The target is an ECF-type RNA polymerase sigma factor from Bacteroidales.

Target sequence: MEETIILEKVKAGDAAAFSLLYDLYWLKVYNFARLYITSSSVISEVVQDVFVKVWESKEFLDITKNFDGLLFMITRNIIFNYSRRHFNELNFKMTVLKGLENSYDIEEELDAADLKNYIDKLISQLPARRQQIFRMSREEHLSNREIAERCAVSEKAIERQITLALKFIKENLPLFVVFMG

Starting minibinder: MTFQEVFAKYIEAAERLWRLIATNGSEEELSEALREKRRLRRMLIELAYESMPEKGIDVEEYRRSR

The predicted pose of the binder on its target:
Amino acid sequence: MEETIILEKVKAGDAAAFSLLYDLYWLKVYNFARLYITSSSVISEVVQDVFVKVWESKEFLDITKNFDGLLFMITRNIIFNYSRRHFNELNFKMTVLKGLENSYDIEEELDAADLKNYIDKLISQLPARRQQIFRMSREEHLSNREIAERCAVSEKAIERQITLALKFIKENLPLFVVFMG
Amino acid sequence: MTFQEVFAKYIEAAERLWRLIATNGSEEELSEALREKRRLRRMLIELAYESMPEKGIDVEEYRRSR
């Protein structure tokens, strides 16, 4: 949800939103490129080229799709343009395999009910106001406007609270592995 | 499907699971997303191991080194 808002603003040409998007995702792109390329200067060029492509294509962003998936596709295509001289498919496979086998990927060990309970425990650790706002959005399905009206604050303040709640949850799922992060 | 194509789908499955977590997905939706992510993880592992003999990598030596 918060990512959707950032992407909508980027699609509209909002440079501040684009800067935030870069800050959120540049490391994922960098770590993905490292699976293919050993030269740090080439990896840095790939990261730059990816975000230039995102900005150039911002009008065609599909906010209904996962942005990580779009980034993967753009990154892979840019790497392929470099890769006839730099790509090591075996190294990529072995790096991915090592990551999958050595990770503490707890979602591989939890059923859905256990995961839901763990997430609810994390939500309960949020500061009281943040927890209230987040549950209004997540469980009561209130829009940011509706929450802002009830809490007598701006929609921007609500967006920030939801973003911070999601960040906390994601940071406290150390066992939830997203390979690009 | 190539290894890279399966990897792309694995990343998509991981992000779908996250969206369900973020949006209070039903227990059934979470169970399906977990199952699909696990399936794709297993496929990636199998594809990587299947390529080891062809690339001259001793599977048992690799397992000892990890």

All structures and outcomes here came from computation, and none was measured experimentally.

## Round 1

The binder's phenylalanine 3 went to tyrosine and lysine 55 to valine. Phe3, in helix 1, had rested against target Phe92, Lys93 and Val96, and Lys55, in helix 2, against target Leu90. With these swaps, predicted binding stayed about level, so neither was kept. Tyr3 lost Val96 but held the other two, while Val55 still reached Leu90, suggesting that contact needed no charge.

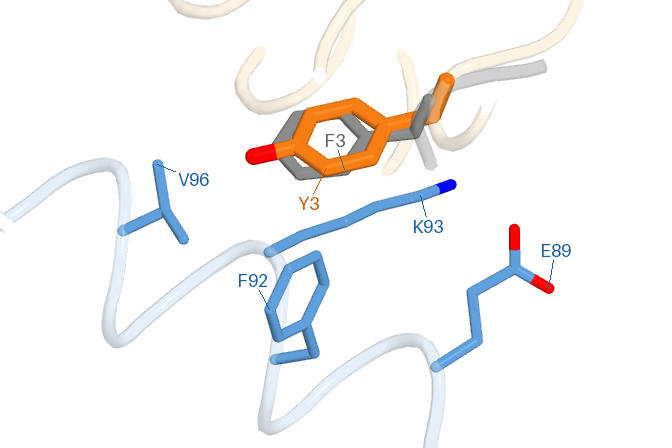
Phenylalanine 3 to tyrosine near Phe92, Lys93 and Val96, with the old side chain gray, the new orange and target residues blue. Here and below, any dashes link polar atoms that lie close in one sampled model; the text counts only contacts that most of the models share.

## Round 2

In helix 2, leucine 30 became alanine and serine 51 became threonine. They had leaned on target Lys116 and grazed target Lys93, respectively. Carrying both, the binder was predicted to bind less well than the current lead. Thr51 sat more firmly against Lys93, but Ala30 only brushed target Ala112, probably being too short to replace leucine.

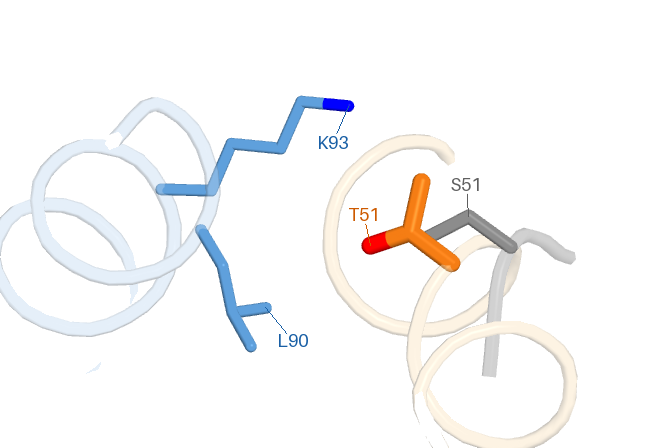
Serine 51 to threonine near target Leu90 and Lys93.

## Round 3

Also in helix 2, leucine 34 went to arginine and lysine 37 to glutamine. Leu34 had touched target Glu107, Ala112 and Leu115; Lys37 had salt-bridged target Asp105, Glu107 and Glu108. The computed verdict was strongly destabilizing. Arg34 paired with Glu107 and Gln37 hydrogen-bonded to the backbone of target Leu175, apparently poor compensation for the lost nonpolar packing and lysine bridges.

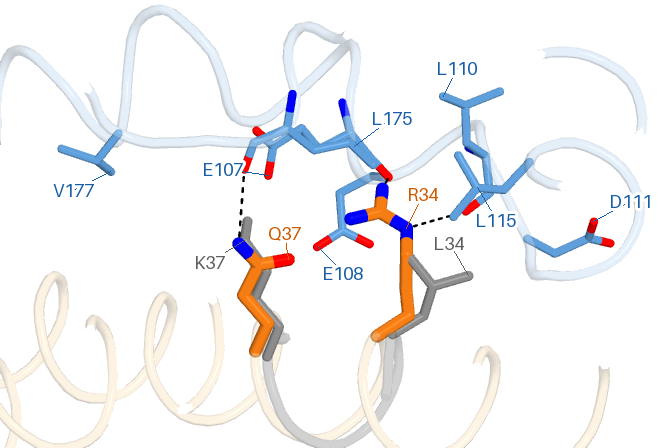
Leucine 34 to arginine and lysine 37 to glutamine near target Glu107, Leu115 and Leu175.

## Round 4

Leucine 17, in helix 1 against target Glu107, became lysine, and tyrosine 62, in helix 3 against target Leu97, became glutamate. Once these went in, the predicted interaction weakened sharply. The binder could not be placed reliably, so its new contacts were unknown. Putting charges at two packing positions was a plausible cause.

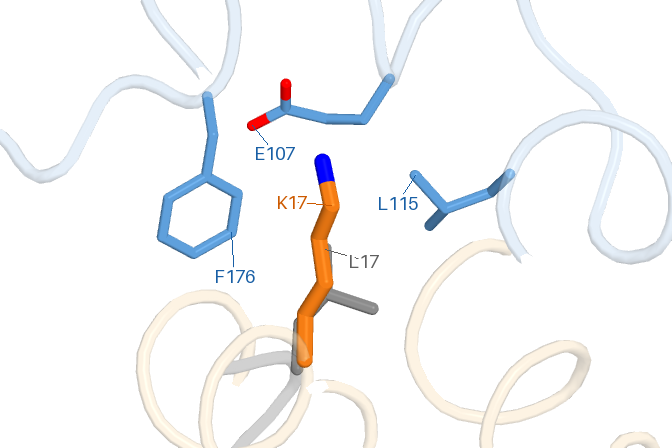
Leucine 17 to lysine, overlaid on the earlier pose, near target Glu107, Leu115 and Phe176.

## Round 5

Asparagine 24 went to aspartate and leucine 47 to methionine. Asn24, in the loop after helix 1, had hydrogen-bonded to target Arg138; Leu47, in helix 2, had no consistent partner. This variant improved in predicted binding and became the current lead. Asp24 formed a salt bridge with Arg138, while Met47 stayed off the target. Charge pairing may have helped, though the swaps were not separated.

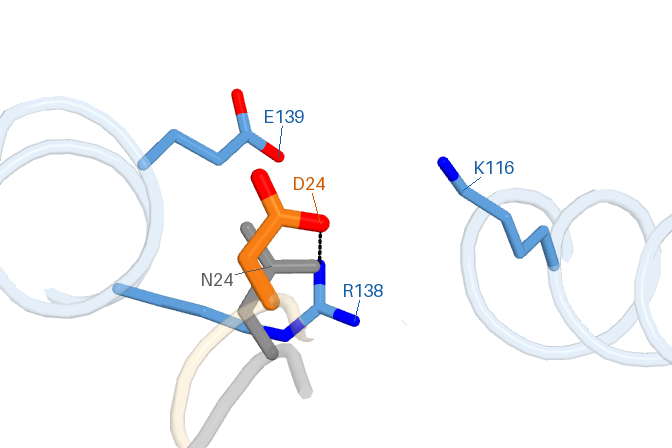
Asparagine 24 to aspartate near target Lys116, Arg138 and Glu139.

## Round 6

In helix 1, glutamine 4 became glutamate and tryptophan 18 became arginine. Gln4 had skimmed target Phe92, while Trp18 had nestled against target Leu166, Ile169, Lys170 and Phe176. The pair was computed to destabilize binding. Glu4 picked up Phe92 and target Arg76, but Arg18 found no lasting contact, likely because a flexible cation suited that largely greasy patch poorly.

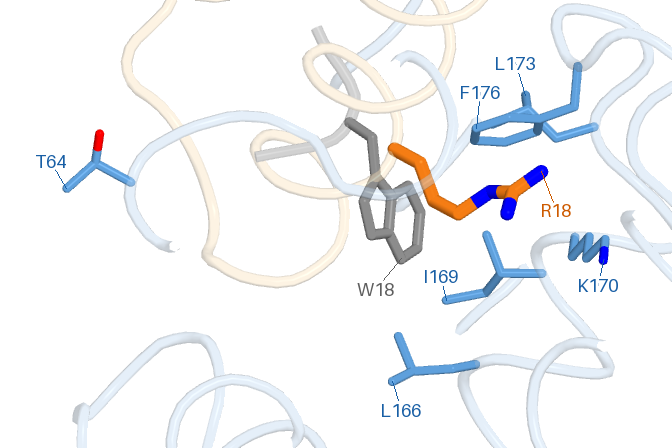
Tryptophan 18 to arginine near target Leu166, Ile169, Lys170 and Phe176.

## Round 7

Phenylalanine 7, in helix 1 against target Phe92, Val96 and Phe179, went to valine, and leucine 30, against target Lys116, went to lysine. Predicted binding then fell steeply. The binder shifted, Val7 only grazed Phe92, and Lys30 disengaged. Valine probably underfilled the aromatic cluster, and Lys30 may have been repelled by Lys116.

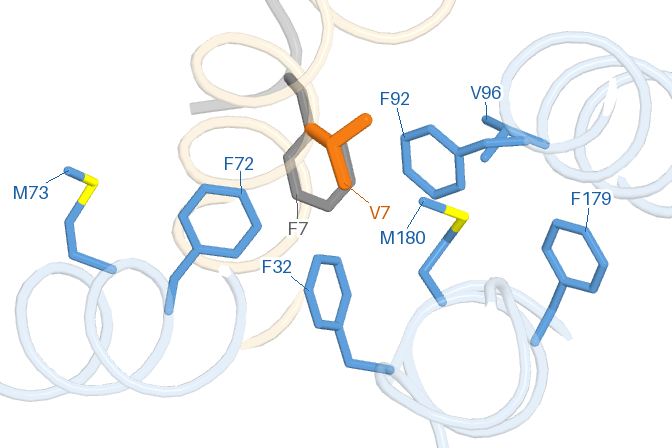
Phenylalanine 7 to valine near target Phe92, Val96 and Phe179.

## Round 8

Phenylalanine 3, on target Phe92, Lys93 and Val96, became leucine, and alanine 14, in helix 1 beside target Phe176, became valine. Relative to the current lead, modelled binding was impaired. Leu3 lost Val96, but so had Tyr3 without evident cost. Val14 kept Phe176 while binder Leu17 lost it, hinting at crowding.

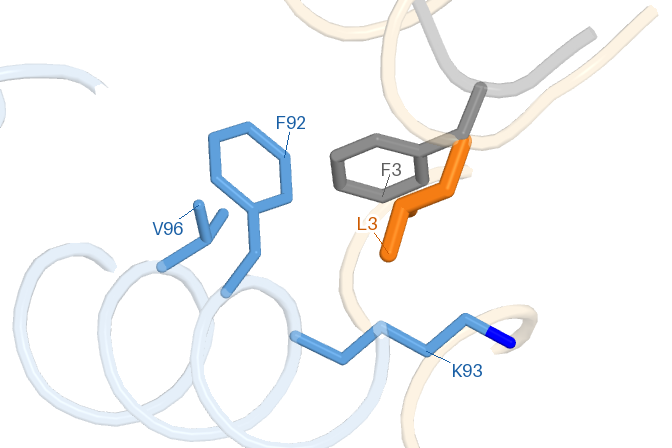
Phenylalanine 3 to leucine near target Phe92, Lys93 and Val96.

## Round 9

Leucine 34, against target Ala112 and Leu115, went to arginine, and arginine 41 went to leucine. From helix 2, Arg41 had lain against target Leu100 and hydrogen-bonded to its backbone. The prediction was heavily unfavorable, and no trustworthy arrangement emerged. Leucine's side chain could not supply that hydrogen bond, though Arg34 might have been enough to explain the drop.

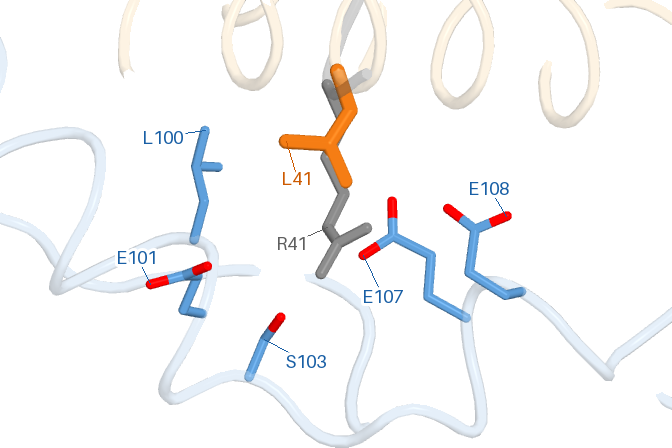
Arginine 41 to leucine, overlaid on the earlier pose, near target Leu100, Glu107 and Glu108.

## Round 10

Glutamate 15, in helix 1 with no stable partner, became serine, and leucine 34 again traded its place by target Ala112 and Leu115 for arginine. With these in place, the computed interaction weakened greatly. The binder moved, leaving Arg34 brushing target Asp111 and Ala112, and Ser15 making only glancing contacts. Since every Arg34 variant fared badly, this site probably needed a nonpolar side chain.

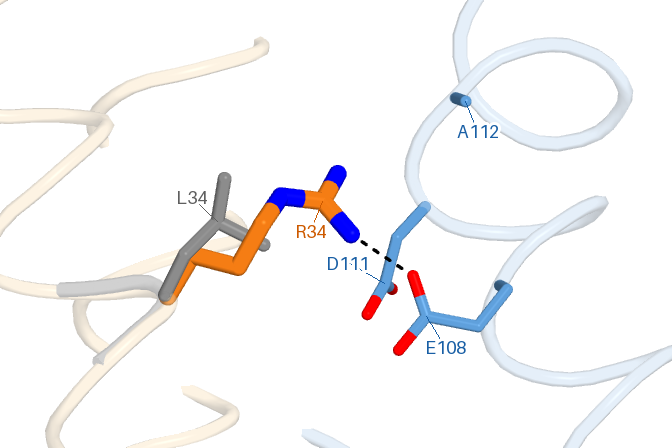
Leucine 34 to arginine near target Asp111 and Ala112, with the old binder overlaid on the new pose.

## Round 11

Leucine 30, on target Lys116, went to glutamate, and arginine 66 went to alanine. At the binder's C-terminus, Arg66 had salt-bridged target Glu101. This binder was predicted to be much weaker than the current lead. Ala66 lost contact, Glu30 merely skimmed target Ala112, and binder Asp24 lost its bridge to target Arg138. Neither charge at position 30 had engaged Lys116, suggesting leucine's hydrocarbon bulk was what fitted.

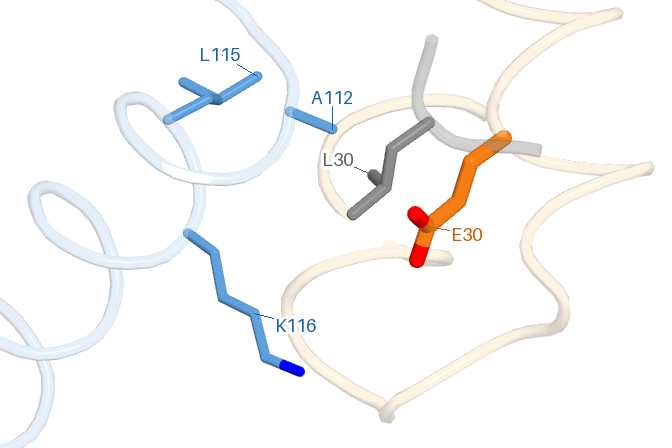
Leucine 30 to glutamate near target Ala112, Leu115 and Lys116.

## Round 12

Alanine 14, against target Phe176, became serine, and lysine 55, against target Leu90, became alanine. The swaps were computed to stabilize binding, and this became the current lead. Ser14 touched Phe176 only lightly, Ala55 kept Leu90, and binder Leu34 gained target Asp111. These small changes did not clearly explain the gain.

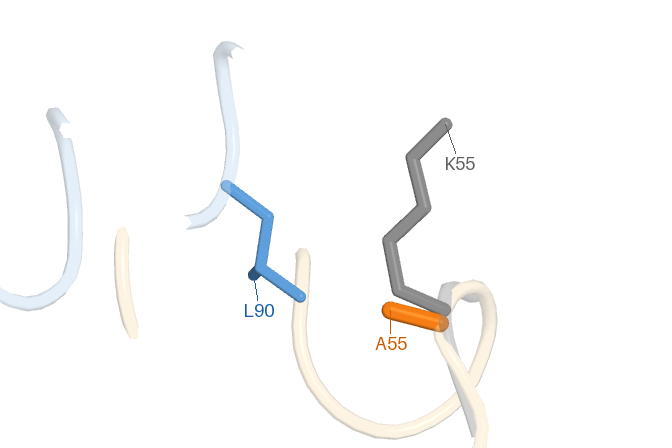
Lysine 55 to alanine beside target Leu90.

## Round 13

Phenylalanine 3, on target Phe92, Lys93 and Val96, went to tryptophan, and serine 14, grazing target Phe176, went to isoleucine. Once both were introduced, predicted binding weakened. Trp3 kept all three partners and Ile14 pressed against Phe176, but binder Trp18 lost target Leu166, and binder Ile21 lost target Leu115 and Leu173. As with valine, bulk at position 14 may have displaced neighboring contacts.

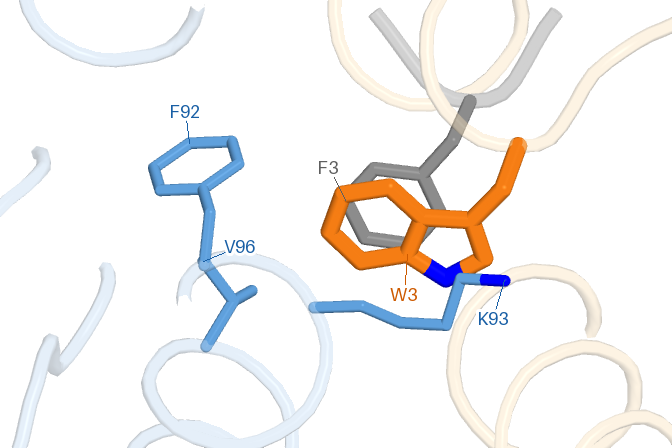
Phenylalanine 3 to tryptophan near target Phe92, Lys93 and Val96.

## Round 14

Isoleucine 21 and tyrosine 62 each became phenylalanine. Ile21, in helix 1, had sat among target Leu115, Ile119, Leu173 and Phe176; Tyr62 had touched target Met94 and Leu97 and hydrogen-bonded to target Glu101. Modelled binding was badly impaired. Phe21 lost Leu173, perhaps fitting the pocket poorly. Phe62 kept its packing and added target Lys98, but had no hydroxyl for Glu101.

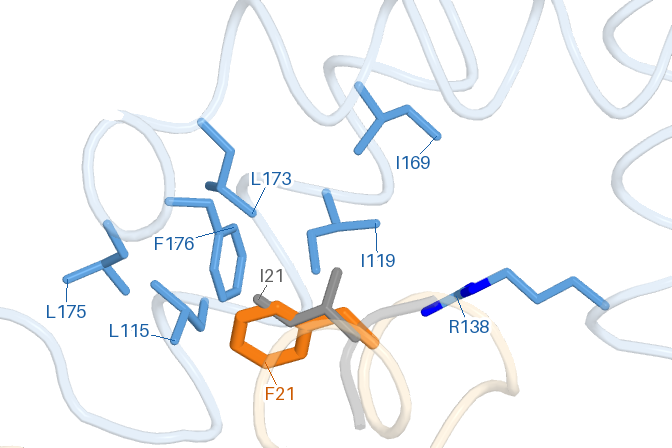
Isoleucine 21 to phenylalanine near target Leu115, Ile119, Leu173 and Phe176.

## Round 15

Tyrosine 10, in helix 1 against target Leu100 and Phe179, went to phenylalanine. Aspartate 24, bridging target Lys116 and Arg138 near the like-charged Glu139, went back to asparagine. The computed verdict was roughly neutral, and the current lead stayed. Phe10 kept both contacts, and Asn24 hydrogen-bonded to both basic residues. Neither that hydroxyl nor that charge looked essential, tempering the salt-bridge explanation for round 5.

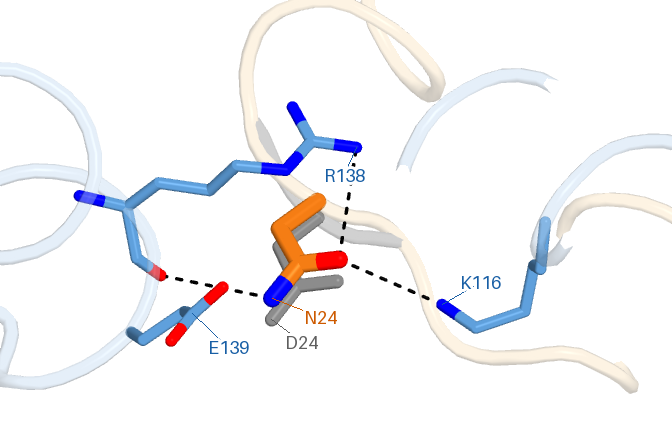
Aspartate 24 to asparagine near target Lys116, Arg138 and Glu139.

## Round 16

Serine 14, lightly against target Phe176, returned to alanine, and tyrosine 49 became glutamate. From helix 2, Tyr49 had covered target Leu97 and hydrogen-bonded to target Glu101. With these swaps, the predicted interaction weakened. Ala14 regained closer contact with Phe176, but Glu49 held nothing, probably because it lacked the ring and shared Glu101's charge.

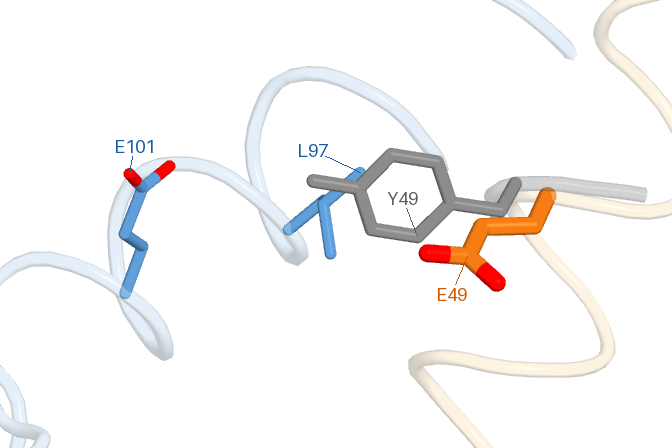
Tyrosine 49 to glutamate near target Leu97 and Glu101.

## Round 17

Leucine 44, in helix 2 against target Leu100, went to histidine, and tyrosine 62, touching target Met94, Leu97 and Glu101, went to phenylalanine. Compared with the current lead, predicted binding was far poorer. His44 still met Leu100, though with a more polar side chain, and Phe62 again lost the hydrogen bond to Glu101. Both Phe62 variants dropped sharply, implicating the hydroxyl without isolating it.

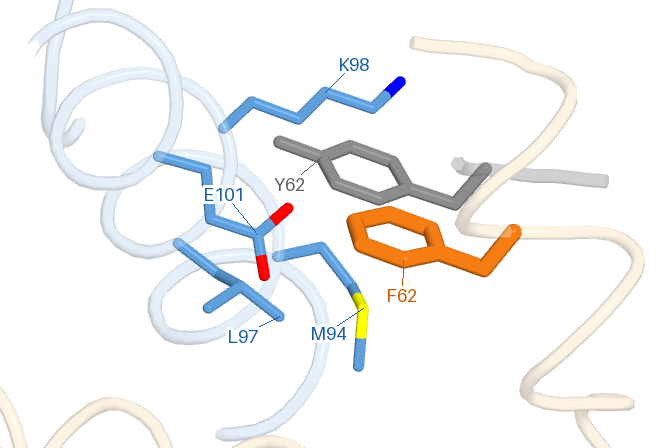
Tyrosine 62 to phenylalanine near target Met94, Leu97, Lys98 and Glu101.

## What the predictions favor

The best design came from round 12 and was predicted to bind better than the start, carrying Ser14, Asp24, Met47 and Ala55.

Final sequence: MTFQEVFAKYIEASERLWRLIATDGSEEELSEALREKRRLRRMLIEMAYESMPEAGIDVEEYRRSR

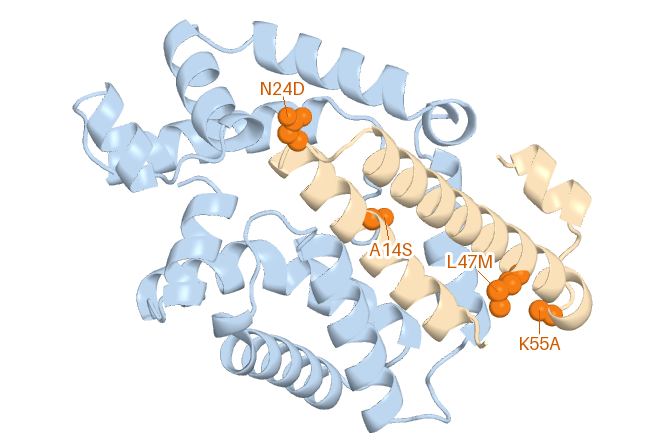
The final complex, with the target pale blue, the binder pale orange and side chains differing from the start as orange spheres.

Swaps came in pairs, so these preferences are inferences. The predictions favored nonpolar binder side chains across most of the interface: Phe3 and Phe7 at target Phe92 and Val96, Leu17 and Trp18 around target Phe176, Ile21 and Leu34 at target Leu115, Leu30 along target Lys116, and Leu44 at target Leu100.

Among polar contacts, they favored binder Tyr49, Tyr62 and Arg66 around target Glu101, and binder Lys37 and Arg41 facing target Glu107 and Glu108. Binder position 24 accepted aspartate or asparagine beside target Arg138, position 10 accepted tyrosine or phenylalanine, and small residues suited 14 and 55.

They disfavored charges at binder positions 17, 18, 30, 34 and 49, shrinking Phe7, enlarging residues 14 or 21, and removing the Tyr62 hydroxyl.